Designing a minibinder against a hemerythrin-like domain

The binder covers a mostly helical face of a hemerythrin-like domain-containing protein from Betaproteobacteria. Valine, methionine, leucine and tryptophan side chains give this surface a nonpolar middle, with glutamates, a lysine and other polar residues around it. The 67-residue minibinder lies against it with its first helix and the loop that follows. Every structure here is computed, and every binding outcome is inferred from those structures rather than measured.

Target sequence: MNTVEWSESLLLDFPPMDEVHHTFVDLLALAQTAPDETLPQAWSAVIDHTVRHFGSEDEWMKRTRFAAADNHIMQHKVVLNVMREGLALARAGNMAAVREMAGELAAWFAKHTQTLDAALALHMRSVQSEVPVRRTHRTSAHPASAP

Starting binder: SERERRIARLVYRYRARKLFALFEYEEQQNGGTFDPDGRRLDAAEFERYLAELKAEHERELERELAQ

Predicted complex (target, then binder):
Amino acid sequence: MNTVEWSESLLLDFPPMDEVHHTFVDLLALAQTAPDETLPQAWSAVIDHTVRHFGSEDEWMKRTRFAAADNHIMQHKVVLNVMREGLALARAGNMAAVREMAGELAAWFAKHTQTLDAALALHMRSVQSEVPVRRTHRTSAHPASAP
Amino acid sequence: SERERRIARLVYRYRARKLFALFEYEEQQNGGTFDPDGRRLDAAEFERYLAELKAEHERELERELAQ
Repeated sequence: MNTVEWSESLLLDFPPMDEVHHTFVDLLALAQTAPDETLPQAWSAVIDHTVRHFGSEDEWMKRTRFAAADNHIMQHKVVLNVMREGLALARAGNMAAVREMAGELAAWFAKHTQTLDAALALHMRSVQSEVPVRRTHRTSAHPASAP
Repeated sequence: SERERRIARLVYRYRARKLFALFEYEEQQNGGTFDPDGRRLDAAEFERYLAELKAEHERELERELAQ
């Protein structure tokens, strides 16, 4: 399996999502090339980012009542559990298991961004364009905060 | 043990591959294409793919148990 590499073909035209995706790809690539002695730490870093990454996407879906949210959120939970199982295996000395999983995760990510994340990005852009301009100019960080 | 680690790796790989295949098949409905060849699979083709994945896993496991 090839080391994952960031490219502009992964952009979904929703900057908050594009930013977390770029970091995910960079961290996953580092885990794919880590020597055995540092692989568990590199994989843990991918997991930690992924918790935040999926958490942000899940929050966006819930707050904006995204119609396809349930399946998307379920996949996030399953992927994280699989990644955590891999960390436990690496800490028990099974580095090959995590190396194989890193490749499987890269392939999943490529398809997931093209399908479920692309649909979410489109949804977030449409909700953003429908949200009225806030008269108080609140410090809201999310353009989809108006249900 | 080393044998136990090898078996654990095989079981983990099979479960993960099966889960990702299920996700990929479901994602066809959202405009994705099924890997490995980037083509869409119908239900019968997907069942054969899952059967092949299981058969490969069983062969690998059998080789470890025979050692």

Edits always refer to the binder. Each variant is made from the best design so far and compared with it, beginning with the starting sequence.

Our model estimates that p.Tyr12Phe/p.Phe23Lys/p.Glu27Phe greatly diminishes binding. The variant cannot be placed reliably, so only the old contacts are known, all from the first helix. Binder Tyr12 hydrogen-bonds to the backbone of target Val82 and Gly86, Phe23 rests against target Met74, Gln75 and Val78, and Glu27 hydrogen-bonds to target Thr115. Removing polar partners and putting a charge on a largely nonpolar patch could each do harm.

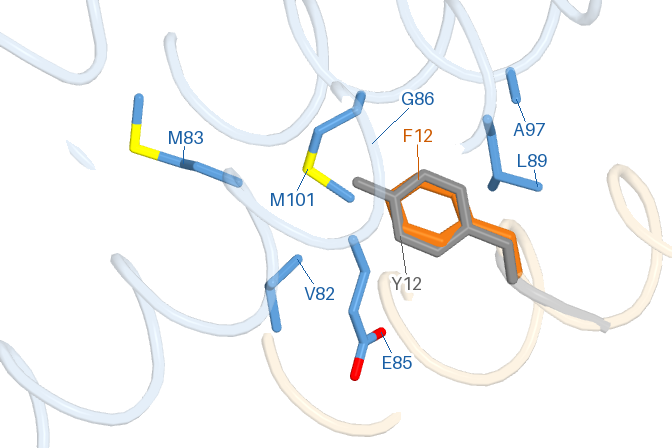
The p.Tyr12Phe edit laid onto the earlier pose near target Val82, Gly86 and Met101, with the old side chain gray, the new one orange and target residues blue. These views use one predicted model apiece and draw its polar contacts as dashes; the description keeps to bonds found in a majority of the models.

Predicted affinity for the p.Arg5Tyr variant goes down. Near the start of the helix, binder Arg5 touches target loop residues Gly93 and Asn94. Tyrosine keeps the Gly93 contact and the backbone hydrogen bond to Asn94, and adds a bond to the backbone of target Ala92. However, close packing is lost against Asn94, between binder Arg9 and target Glu100, and between binder Ala16 and target Met101. The rigid ring may shift how the helix sits.

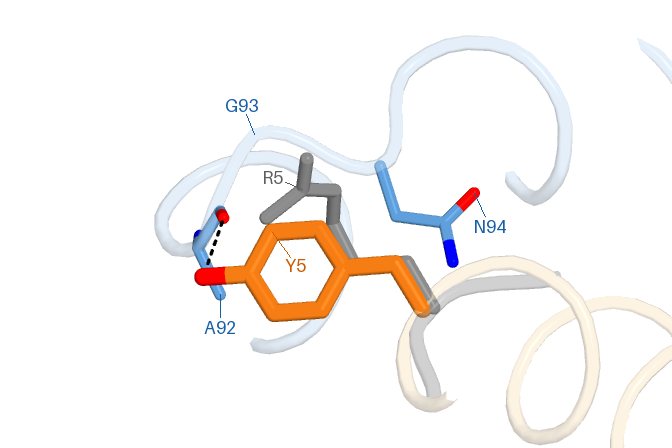
The p.Arg5Tyr edit beside target Ala92, Gly93 and Asn94.

The p.Tyr12Phe/p.Leu19Glu/p.Asp35Glu variant is probably a much worse binder, according to the prediction. Its position on the target is uncertain. Besides removing the Tyr12 hydroxyl, it puts a carboxylate where binder Leu19 meets the nonpolar target Val78, and lengthens a loop residue that touches target Lys111. Burying that carboxylate would be costly, but the edits cannot be judged separately.

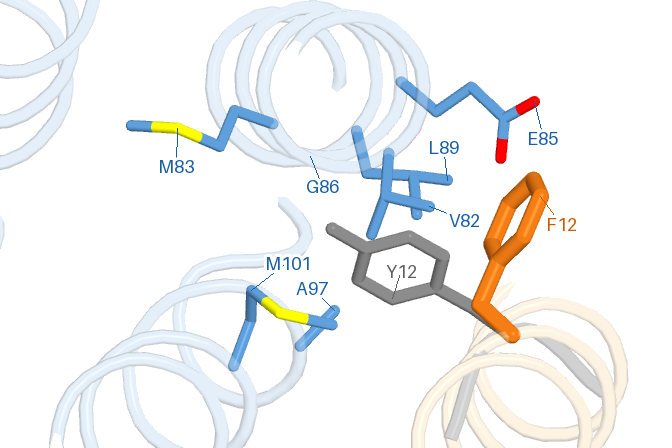
The p.Tyr12Phe edit laid onto the earlier pose near target Val82, Glu85 and Gly86.

Consider p.Arg13Leu/p.Glu24Asp/p.Gly32Tyr, which is predicted to improve binding. Binder Arg13 forms a salt bridge with target Glu100, whereas leucine lies against both Glu100 and Met101, and binder Arg17 picks up a salt bridge to Glu100. Binder Asp24 keeps the contact with target Lys111. In the loop, Gly32 only grazes target Thr115, while tyrosine spreads over target Ala68, Thr115, Leu116 and Ala119. Covering more nonpolar surface while keeping Glu100 paired plausibly explains the gain. All three edits are carried forward in the new best design so far.

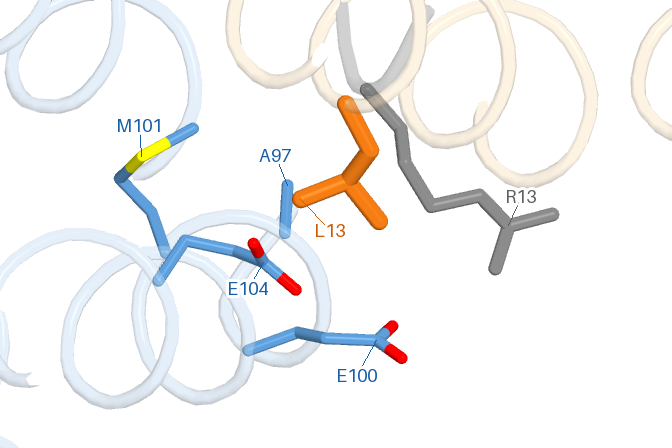
The p.Arg13Leu edit beside target Ala97, Glu100, Met101 and Glu104.

Versus the best design so far, p.Tyr12Phe alone is predicted to bind worse. The ring still touches target Val82, Glu85, Gly86, Leu89, Ala97 and Met101, but without its hydroxyl it cannot hydrogen-bond to the target backbone. Binder Arg5 also loses contact with target Gly93, as do Leu13 and Ala16 with target Met101. This suggests that the hydroxyl helps seat the surrounding stretch of helix.

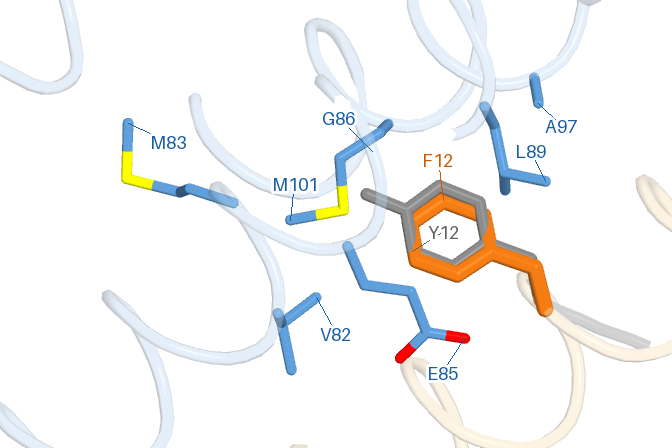
The p.Tyr12Phe edit among target Val82, Gly86, Leu89 and Met101.

The model estimates that p.Tyr12Arg/p.Glu26Arg/p.Glu27Gln sharply reduces binding. It finds no dependable arrangement for the complex. Arginine replaces the aromatic ring at binder position 12 with a flexible, charged chain, probably a poor match for that largely nonpolar site. Binder Glu26 only brushes target Asn71 and Met74, while Glu27 hydrogen-bonds to target Gln75 and Thr115. Changing the charge at either position may add to the loss.

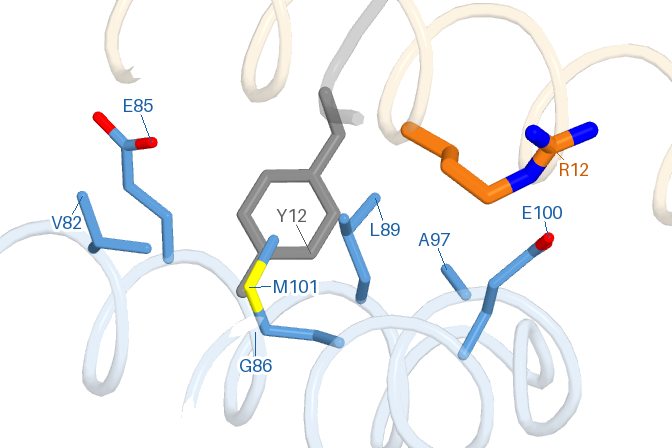
The p.Tyr12Arg edit laid onto the earlier pose near target Val82, Leu89 and Met101.

Predicted affinity for the p.Asp37Phe variant goes up. Neither aspartate nor phenylalanine at this binder loop position keeps a lasting contact with the target, so the contacts do not explain the gain. An effect on the shape of the loop is possible. The edit is kept, and this variant becomes the best design so far.

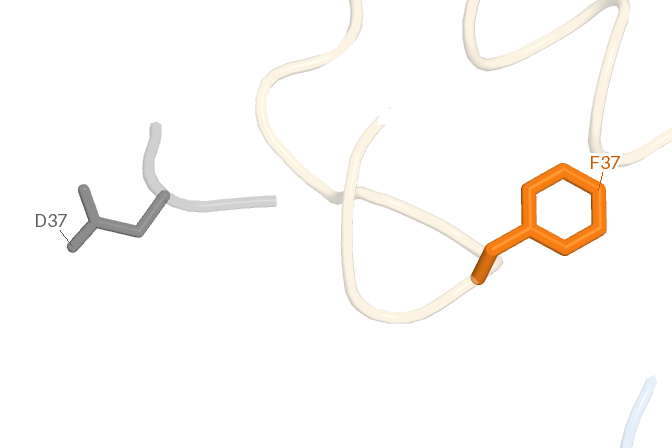
The p.Asp37Phe edit, with the old binder laid onto the new pose and no target residue near enough to draw.

The prediction marks p.Tyr12Phe/p.Leu13Arg/p.Arg15Lys as probably a far weaker binder. Binder Arg13 regains its salt bridge to target Glu100, Lys15 forms one with target Glu85 where arginine had no steady partner, and Phe20 reaches target Met101. Against this, the Tyr12 hydrogen bonds disappear, binder positions 13 and 16 leave Met101, Arg17 loses Glu100, and Arg5 loses target Gly93. The new charge pairs apparently cannot make up for these losses.

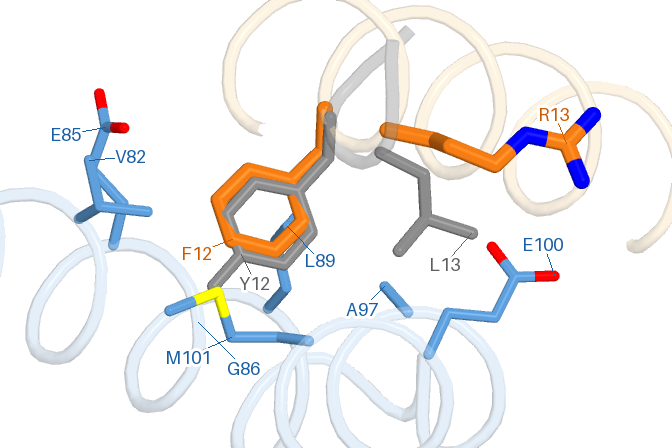
The p.Tyr12Phe/p.Leu13Arg edits near target Val82, Glu85, Glu100 and Met101.

Consider p.Tyr12Phe alone again, now alongside binder Phe37, where it is expected to worsen binding. As before, the ring keeps its neighbours but loses the hydrogen bonds to target Val82 and Gly86, and binder Ala16 parts from target Met101. Binder Glu27 also lies less closely against target Thr115. The same result in a second background strengthens the case for the hydroxyl.

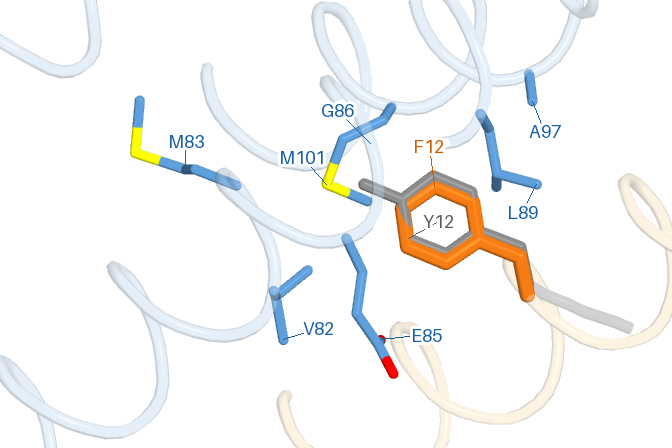
The p.Tyr12Phe edit beside target Val82, Met83, Gly86 and Met101.

Against the best design so far, p.Glu26Met is predicted to bind far worse. Binder Glu26 sits late in the helix and only skims target Asn71, Met74 and Gln75, yet the methionine variant has no reliable placement. Such light contacts do not account for so large an effect. The glutamate may matter through its charge or through the binder's own structure.

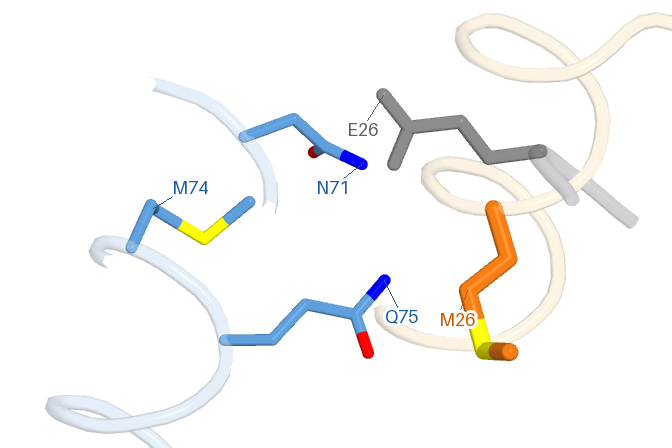
The p.Glu26Met edit laid onto the earlier pose near target Asn71, Met74 and Gln75.

Our model estimates that p.Arg9Phe greatly weakens binding. Binder Arg9 lies along target Ala96 and Ala97 and forms a salt bridge with target Glu100. With phenylalanine, the model cannot settle on a bound position. A ring could offer nonpolar contact but cannot pair with the glutamate, so this site probably needs arginine's combination of reach and positive charge.

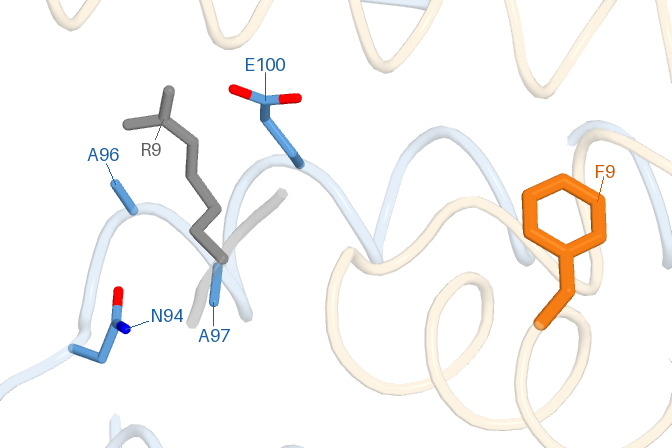
The p.Arg9Phe edit laid onto the earlier pose near target Ala96, Ala97 and Glu100.

Predicted affinity for the p.Tyr12Phe/p.Leu13Arg/p.Leu19Ile variant drops steeply. Binder Ile19 touches target Val78 as leucine does, and Phe20 gains contact with target Met101. The Tyr12 hydrogen bonds are gone, Arg13 displaces Arg17 as a partner of target Glu100, and binder positions 13 and 16 lose Met101. Both variants pairing Phe12 with Arg13 fare worse than Phe12 alone, which hints that Leu13 is useful, although each carries a third edit.

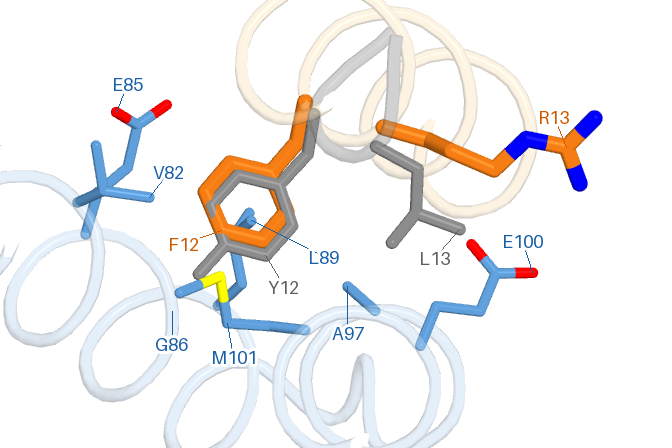
The p.Tyr12Phe/p.Leu13Arg edits near target Gly86, Ala97, Glu100 and Met101.

By the model's reckoning, p.Leu13Arg/p.Ala16Gly/p.Phe23Leu is probably a much poorer binder. No trustworthy complex emerges. The edits remove binder Leu13 and Ala16, both of which touch target Met101, and shrink the side chain that covers target Met74, Gln75 and Val78. Glycine also tends to destabilize a helix. Thinner nonpolar contact and a less stable helix are both plausible causes.

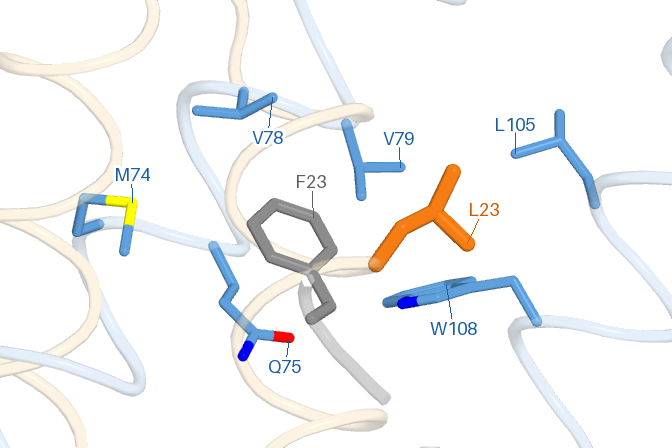
The p.Phe23Leu edit laid onto the earlier pose near target Met74, Gln75 and Val78.

Consider p.Leu19Met, which is predicted to leave binding about where it is. In the middle of the binder helix, methionine rests against target Val78 just as leucine does. Either nonpolar chain seems able to cover the valine. With no clear gain, Leu19 stays.

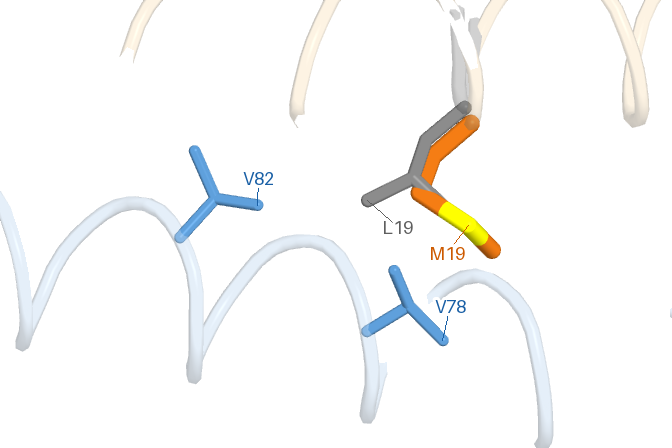
The p.Leu19Met edit beside target Val78 and Val82.

Versus the best design so far, p.Phe23Met is expected to bind about equally well. Methionine keeps the contacts with target Gln75 and Val78 but loses Met74, while binder Phe20 gains contact with target Met101. These changes may offset each other, and an aromatic ring does not appear essential here. Phe23 is retained.

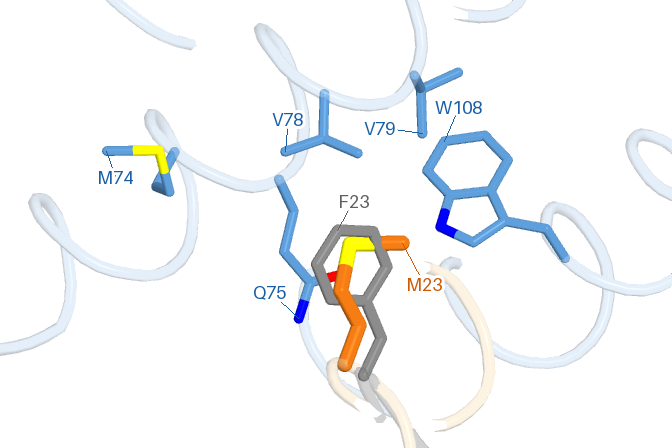
The p.Phe23Met edit beside target Met74, Gln75 and Val78.

The model estimates that p.Tyr12Phe/p.Tyr32Gly/p.Pro36Ala diminishes binding. Position 12 again loses its hydrogen bonds. In the binder loop, glycine gives up Tyr32's contact with target Thr115 and Leu116, and alanine only grazes the target Lys111 that Pro36 leans against. Binder Glu27 also loses its hydrogen bonds to target Gln75 and Thr115. Because p.Tyr12Phe is unfavorable by itself, the share due to the loop edits is unclear.

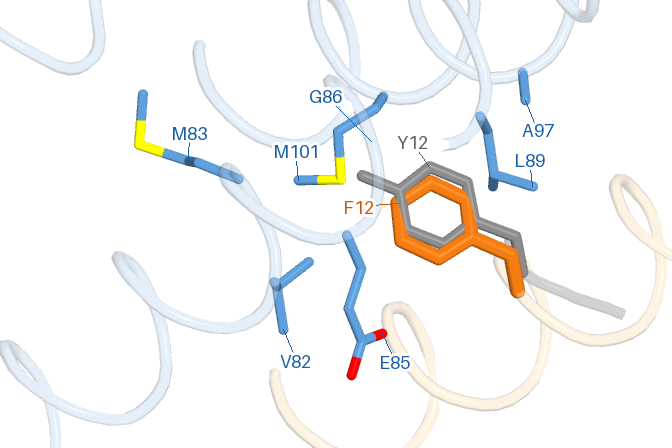
The p.Tyr12Phe edit beside target Val82, Glu85, Gly86 and Leu89.

The best design overall carries p.Arg13Leu/p.Glu24Asp/p.Gly32Tyr/p.Asp37Phe. It is predicted to bind far better than the starting design, and its interface is modelled with confidence.

Final binder: SERERRIARLVYLYRARKLFALFDYEEQQNGYTFDPFGRRLDAAEFERYLAELKAEHERELERELAQ

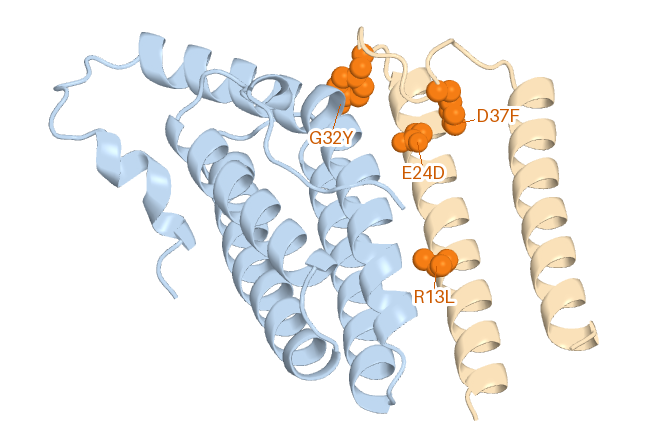
The final complex, with the target pale blue, the binder pale orange and the side chains that differ from the start as orange spheres.

On this target, the predictions favor a helix anchored by tyrosine at binder position 12, with its ring against target Val82, Leu89 and Met101 and its hydroxyl bonded to the target backbone. They favor arginine at position 9, facing target Glu100, and at position 5, beside the target loop. In the best design, binder Arg17 pairs with target Glu100 and Glu104, Leu13 and Ala16 cover target Met101, and Phe20 meets target Trp108. Near target Val78, nonpolar side chains suit the site: leucine or methionine at binder position 19, and phenylalanine or methionine at 23.

Farther along, the favored design bonds binder Glu27 to target Gln75 and Thr115, pairs Asp24 with target Lys111, and lays loop residues Tyr32, Phe34 and Pro36 over the target surface from Lys111 to Leu116. Leu13, Asp24 and Tyr32 are supported as a group, while Glu26 and Phe37 are favored for reasons the contacts leave open.

The predictions argue against removing the Tyr12 hydroxyl, putting phenylalanine at binder position 9 or tyrosine at 5, and replacing Glu26 with methionine. On the weaker evidence of combined edits, they also disfavor charges at positions 12, 19 and 23, a return to arginine at 13, and glycine at 16.